The target, a carrier domain-containing protein from Marinobacterium: MNETAKNSEQILAILKRELGNIAPEADLDALEPSLDVREELDIDSFDFVRYIAAVCETLETDVPEQDYIEFSTLERAQRYLLR

The starting binder, a nanobody (VHH): EVQLQASGGGLVQAGGSLRLSCAASGRTSSIIASAWFRQAPGKEREFVTAILSSGTIGSYTDSVKGRFTISRDNAKNTVYLEMNSLKPEDTAVYYCATASSYYDSSLGRYVLNDYWGQGTQVTVSS

Modelled complex:
Amino acid sequence: MNETAKNSEQILAILKRELGNIAPEADLDALEPSLDVREELDIDSFDFVRYIAAVCETLETDVPEQDYIEFSTLERAQRYLLR
Amino acid sequence: EVQLQASGGGLVQAGGSLRLSCAASGRTSSIIASAWFRQAPGKEREFVTAILSSGTIGSYTDSVKGRFTISRDNAKNTVYLEMNSLKPEDTAVYYCATASSYYDSSLGRYVLNDYWGQGTQVTVSS
Repeated sequence: MNETAKNSEQILAILKRELGNIAPEADLDALEPSLDVREELDIDSFDFVRYIAAVCETLETDVPEQDYIEFSTLERAQRYLLR
Repeated sequence: EVQLQASGGGLVQAGGSLRLSCAASGRTSSIIASAWFRQAPGKEREFVTAILSSGTIGSYTDSVKGRFTISRDNAKNTVYLEMNSLKPEDTAVYYCATASSYYDSSLGRYVLNDYWGQGTQVTVSS
């Protein structure tokens, strides 16, 4: 339980860091976890793919292309990566 | 590796149209996104638009919205840029690029590589 909550918090921090590298002008602490990051941050599709790739590299994990939609919100991405 | 061939540029009058093509060869199944960039004389290269290979979400820089359309033909491994209502300020060398994902067995994870094509010149006369 503490391990899961700790991992969840760490994953969110990584998601925000990598998203911030793509959208450096964004206020990521103000970003609602349920909102679409592409729309809210006005990032393009190429940046979105780079964001996912950077997260995968940091976490040493594999996300197949068909699951990239799970990264549309911070909430979904966090839930996907905890699975 | 992925090789990209951009084509379809040329000289066109203001208000005219052009269709650029970016044909991919090599490890094309590794491509997860494709993009167009452009570089005008004396300016830095700028993003124009991009498209995902599996879940299409078009994104356009503001100056081309409503005038340019990106599309993809997966059977031909080709991405297109339909440019309408061209303006002299659209004059640039247009580059296509891909993001490709590969499994690196020595690292035990997927890694991302970018590939760039040779540019194609678009010149819009006033």

The site was mostly helical, running from target D44, S45 and F46 past V49, R50 and A53 to the acidic E57, E60, D62 and E65, and on to Y68. All structures and binding effects here were computed, and none was tested experimentally. Residues are numbered sequentially along each chain, without an antibody scheme. Each trial changed the best binder so far, called the template.

Trial 1 changed D to T at position 114 in CDR3, where the aspartate lay against target F46 and formed a salt bridge with R50. The modelled interface improved greatly, and this became the template. T114 kept the F46 contact and hydrogen-bonded to R50. The pose shifted, bringing binder F47 onto target F46 and binder L52 and T56 to target E65, though some other contacts were lost. A neutral side chain may have suited the edge of the F46 ring better than a charged one.

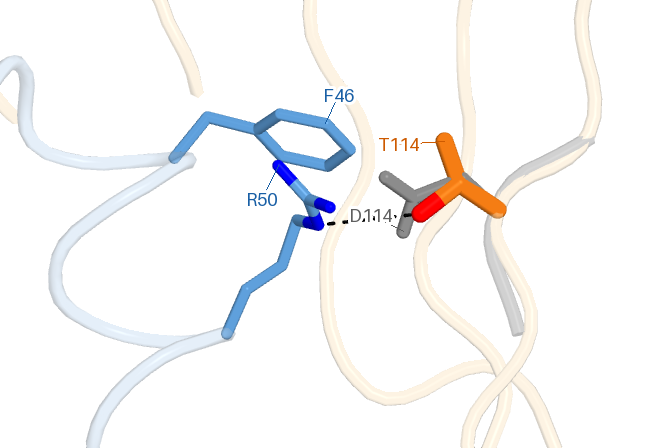
D to T at position 114, with the old side chain (gray) overlaid on the new (orange) beside target F46 and R50 (blue). Only one of the repeated predictions is pictured each time, with dashes for its possible hydrogen bonds; the discussion ignores those that don't recur across predictions.

Trial 2 changed A to L at position 33, T to R at 56 and L to Y at 112. On the target, the alanine touched F46 and V49, the threonine E65, and the leucine A53, A54 and E57. The combination was predicted to destabilize the complex strongly. R56 lost the hydrogen bond to E65 and Y112 retained only A53, either of which could have contributed.

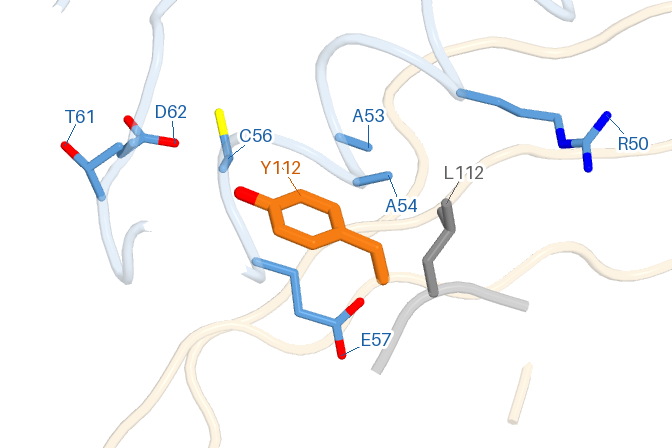
L to Y at position 112, near target A53, A54 and E57.

Trial 3 changed A to M at position 50, A to Y at 97 and V to Y at 111. Both alanines rested on target F46, while the valine grazed E57. A much weaker binder was expected. No reliable pose emerged, perhaps because the larger side chains left too little room for F46.

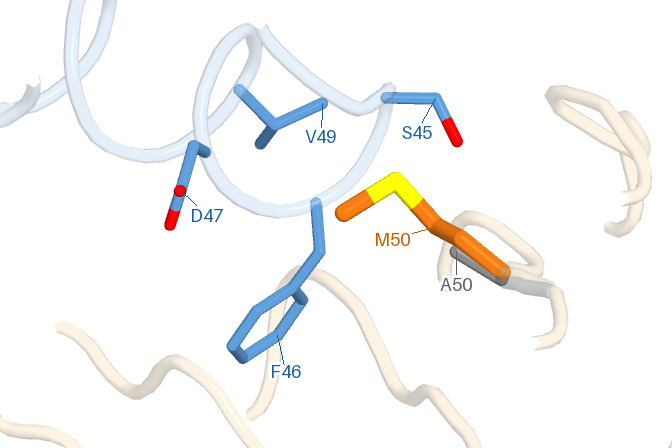
A to M at position 50, placed on the template's pose near target S45, F46 and V49.

Trial 4 changed S to D at position 34, L to Q at 52 and S to G at 54. S34 brushed target F46, L52 met V49, E65 and Y68, and S54 hydrogen-bonded to E65. Predicted stability hardly moved, and the template stayed. Q52 kept those neighbors and added a hydrogen bond to E65, while G54 bonded through its backbone, apparently an even trade.

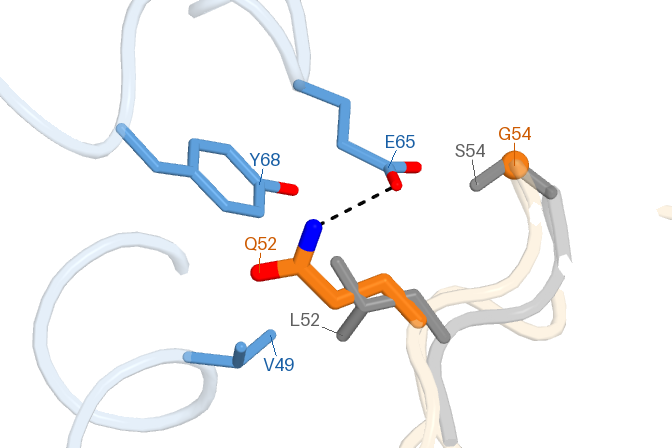
L to Q at position 52 and S to G at 54, with target V49, E65 and Y68.

Trial 5 changed L to F at position 52, S to T at 54 and G to S at 58, all in CDR2. The first two touched target E65, and the glycine skimmed S45. The modelled interface deteriorated sharply. F52 and T54 kept their partners, but S58 made no lasting contact, and binder S59 lost its backbone hydrogen bond to S45, possibly reflecting a disturbed loop.

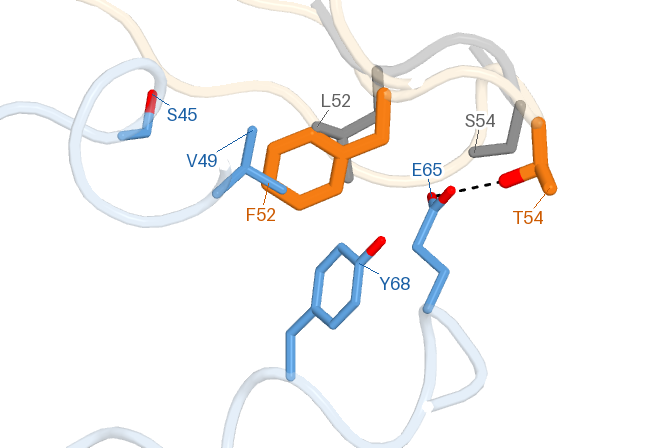
L to F at position 52 and S to T at 54, with target S45, V49, E65 and Y68.

Trial 6 changed G to L at position 58, L to F at 112 and N to Y at 113. G58 scarcely reached target S45, L112 contacted A53, A54 and E57, and N113 had no regular partner. The variant was expected to be a stronger binder and became the template. L58 settled against S45, F112 extended its packing to R50 and E57, and Y113 remained unengaged. The added packing probably helped, although no change was isolated.

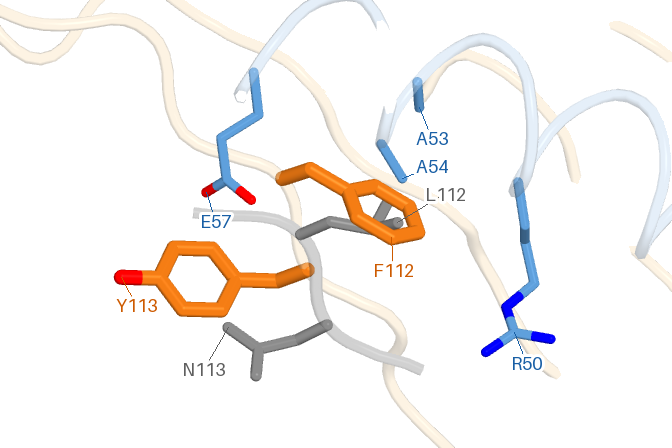
L to F at position 112 and N to Y at 113, with target R50, A53, A54 and E57.

Trial 7 changed I to P at position 32, a CDR1 residue resting on target V49. This alone was predicted to destabilize the complex severely. P32 lost that contact, and binder R109 lost a salt bridge to target E57. Proline restricts the backbone and may have distorted the loop.

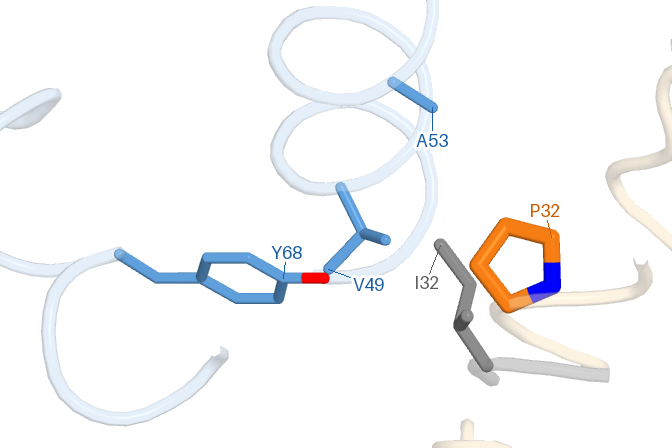
I to P at position 32, near target V49, A53 and Y68.

Trial 8 changed A to F at position 35, A to M at 97 and A to Y at 99. All three alanines bordered target F46. The modelled interface deteriorated greatly. The new side chains all reached the target, but binder A33 and F47 came away from F46, suggesting an overfilled pocket.

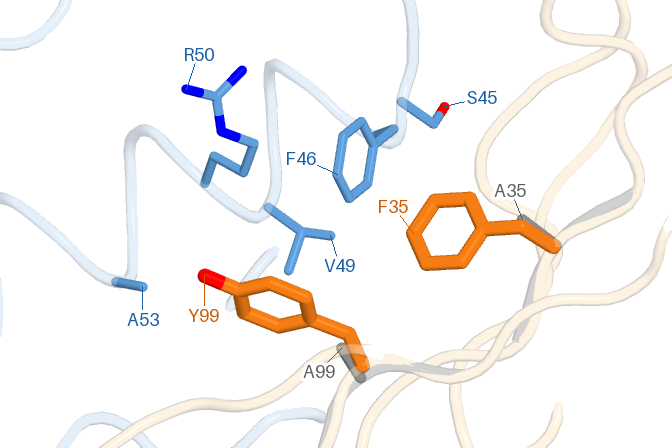
A to Y at position 99 and A to F at 35, overlaid near target F46, V49 and R50.

Trial 9 changed R to K at position 109, replacing the salt-bridge partner of target E57. Expected binding was about the same, so the template was kept. K109 only grazed target E60, which suggested that the bridge had contributed little.

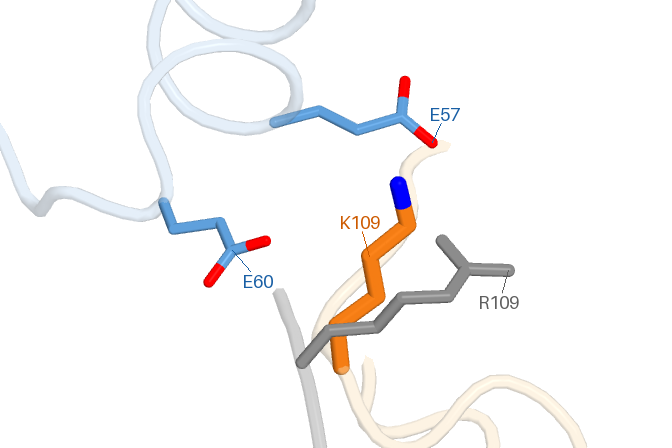
R to K at position 109, with target E57 and E60.

Trial 10 changed A to G at position 50, L to M at 52 and T to S at 56. The alanine touched target F46, the leucine E65 and Y68, and the threonine E65. A weaker binder was predicted. M52 and S56 preserved their contacts, whereas G50 had none, making lost packing against F46 a plausible cause.

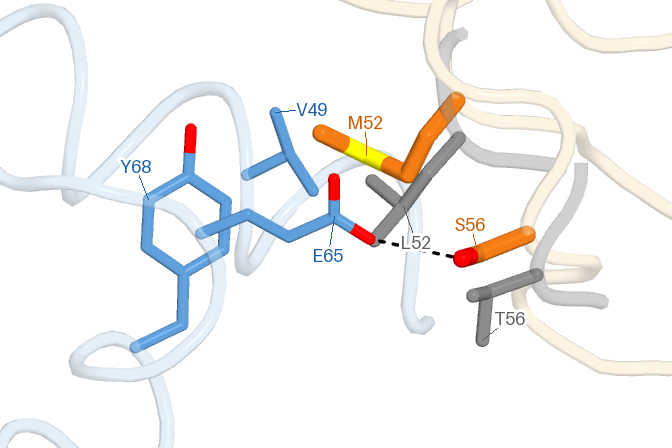
L to M at position 52 and T to S at 56, with target V49, E65 and Y68.

Trial 11 changed A to F at position 33, L to R at 52 and T to K at 56. A33 adjoined target F46 and V49, and the other two contacted E65. Together they were predicted to destabilize the complex greatly. The binder could not be placed reliably, so no contacts explained the result, but positive charges near E65 were evidently no guarantee of a fit.

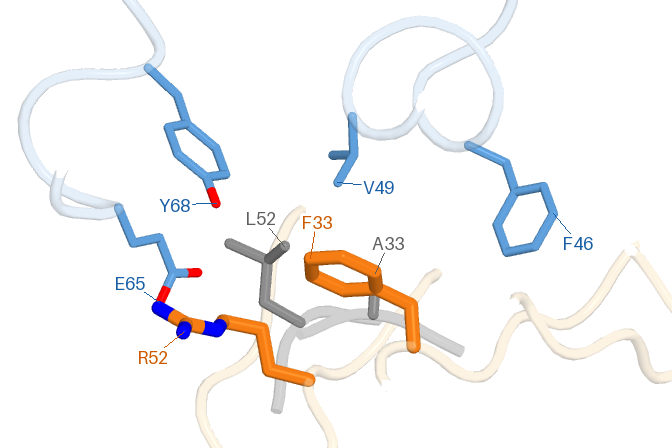
A to F at position 33 and L to R at 52, with target F46, V49, E65 and Y68.

Trial 12 changed A to L at position 99, R to K at 109 and Y to K at 110. These CDR3 residues contacted target F46, E57 and E60, respectively. The modelled interface improved, and all three changes entered the template. L99 spanned target F46, V49 and R50, K109 hydrogen-bonded to the E57 backbone, and K110 formed a salt bridge with D62. Since K109 alone had made little difference, the gain probably involved L99, K110 or both.

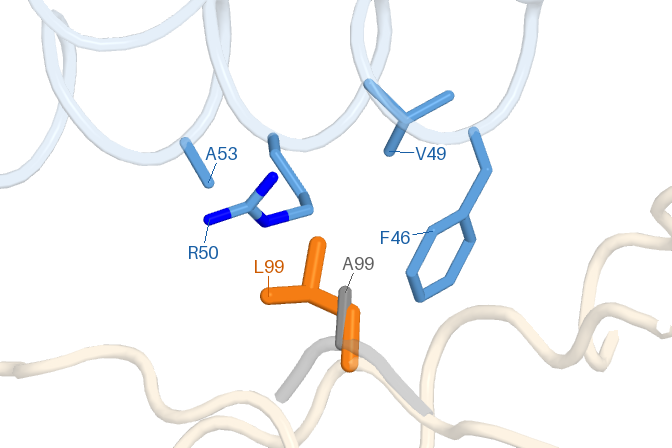
A to L at position 99, with target F46, V49, R50 and A53.

Trial 13 changed A to R at position 50, L to Y at 58 and T to V at 114. A50 touched target F46, L58 touched S45, and T114 engaged F46 and R50. The variant was expected to be a far weaker binder. It had no dependable pose. A bulky charge beside F46 may have been responsible, as may removing the threonine's hydroxyl near R50.

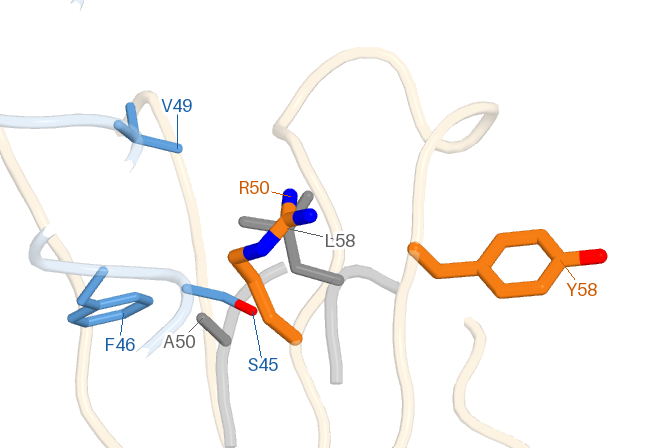
A to R at position 50 and L to Y at 58, placed on the template's pose near target S45, F46 and V49.

Trial 14 changed S to Y at position 54, S to T at 59 and F to I at 112. The serines hydrogen-bonded to target E65 and S45, respectively, and F112 covered A53, C56 and E57. The modelled interface deteriorated markedly. In a shifted pose, T59 kept its bond, but Y54 only lay against target E65 and Q66, and I112 retained just A53. Looser holds in both loops probably contributed.

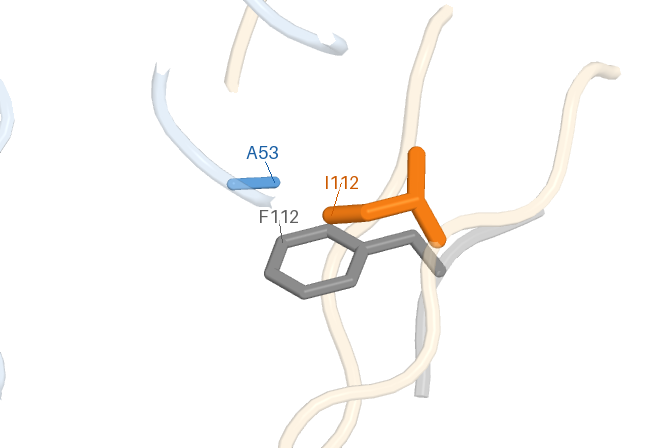
F to I at position 112, overlaid beside target A53.

Trial 15 changed L to Q at position 99, where leucine contacted target F46, V49 and R50. The change was predicted to destabilize the complex. Q99 kept those neighbors and even hydrogen-bonded to the F46 backbone, but binder A33 lost its contact with F46. The new bond may not have repaid the cost of removing an amide from water.

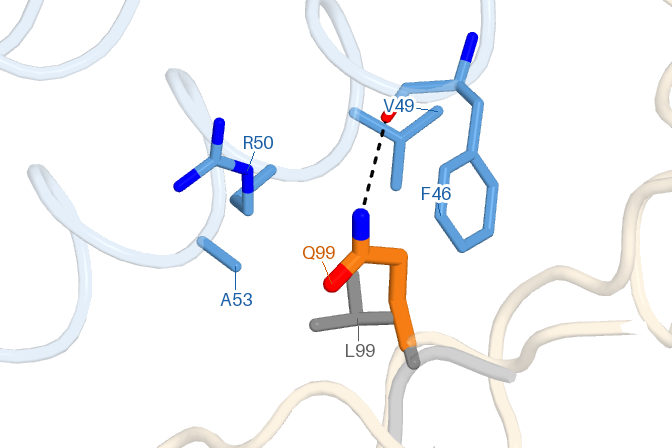
L to Q at position 99, with target F46, V49, R50 and A53.

Trial 16 changed S to I at position 59, where serine hydrogen-bonded to target S45. The prediction was for a much weaker binder. No trustworthy pose was found. Isoleucine's lack of a hydroxyl, or its branched bulk, could have been the reason.

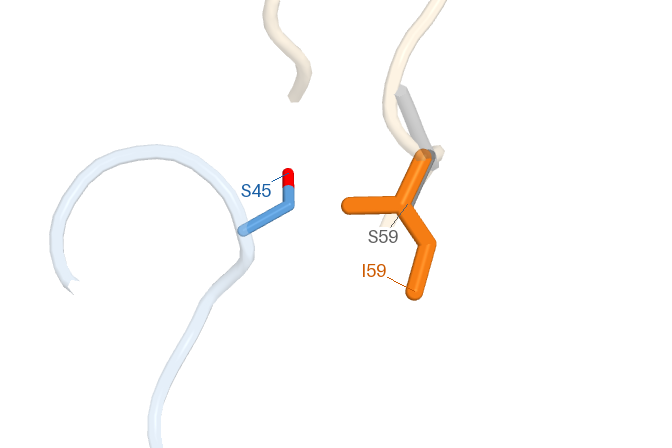
S to I at position 59, placed on the template's pose beside target S45.

The best design came from trial 12 and carried L58, L99, K109, K110, F112, Y113 and T114. Its interface was modelled with confidence, and it was expected to be a far stronger binder than the starting nanobody.

Its sequence: EVQLQASGGGLVQAGGSLRLSCAASGRTSSIIASAWFRQAPGKEREFVTAILSSGTILSYTDSVKGRFTISRDNAKNTVYLEMNSLKPEDTAVYYCATLSSYYDSSLGKKVFYTYWGQGTQVTVSS

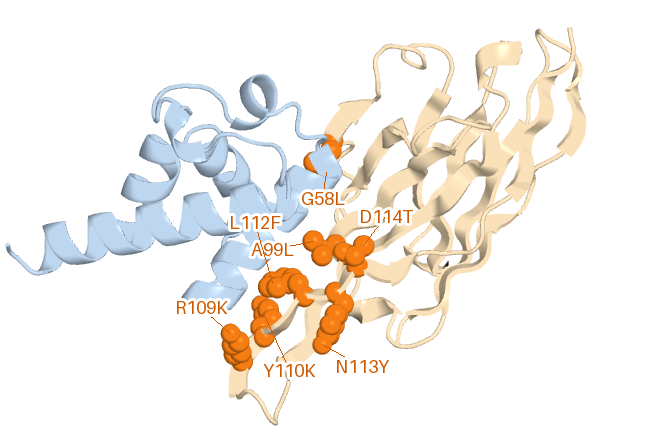
The final complex, with the target pale blue, the binder pale orange and the changed side chains as orange spheres.

Overall, the predictions favored a close-fitting nonpolar pocket for target F46, built from binder alanines 33, 35, 50 and 97, framework F37 and F47, and a leucine at 99. At its rim, neutral T114 suited target F46 and R50 far better than aspartate, the clearest gain from a single change. In CDR2, the favored design offered small hydroxyl side chains to target E65 (S54 and T56) and S45 (S59), with leucines at 52 and 58 packed alongside. In CDR3, it laid aromatic F112 over target A53, C56 and E57 and paired K110 with target D62, though both arrived with other changes. The predictions disfavored proline at 32, isoleucine at 59, glutamine at 99, and every combination that enlarged the pocket alanines at 33, 35, 50 or 97 or trimmed A50 to glycine.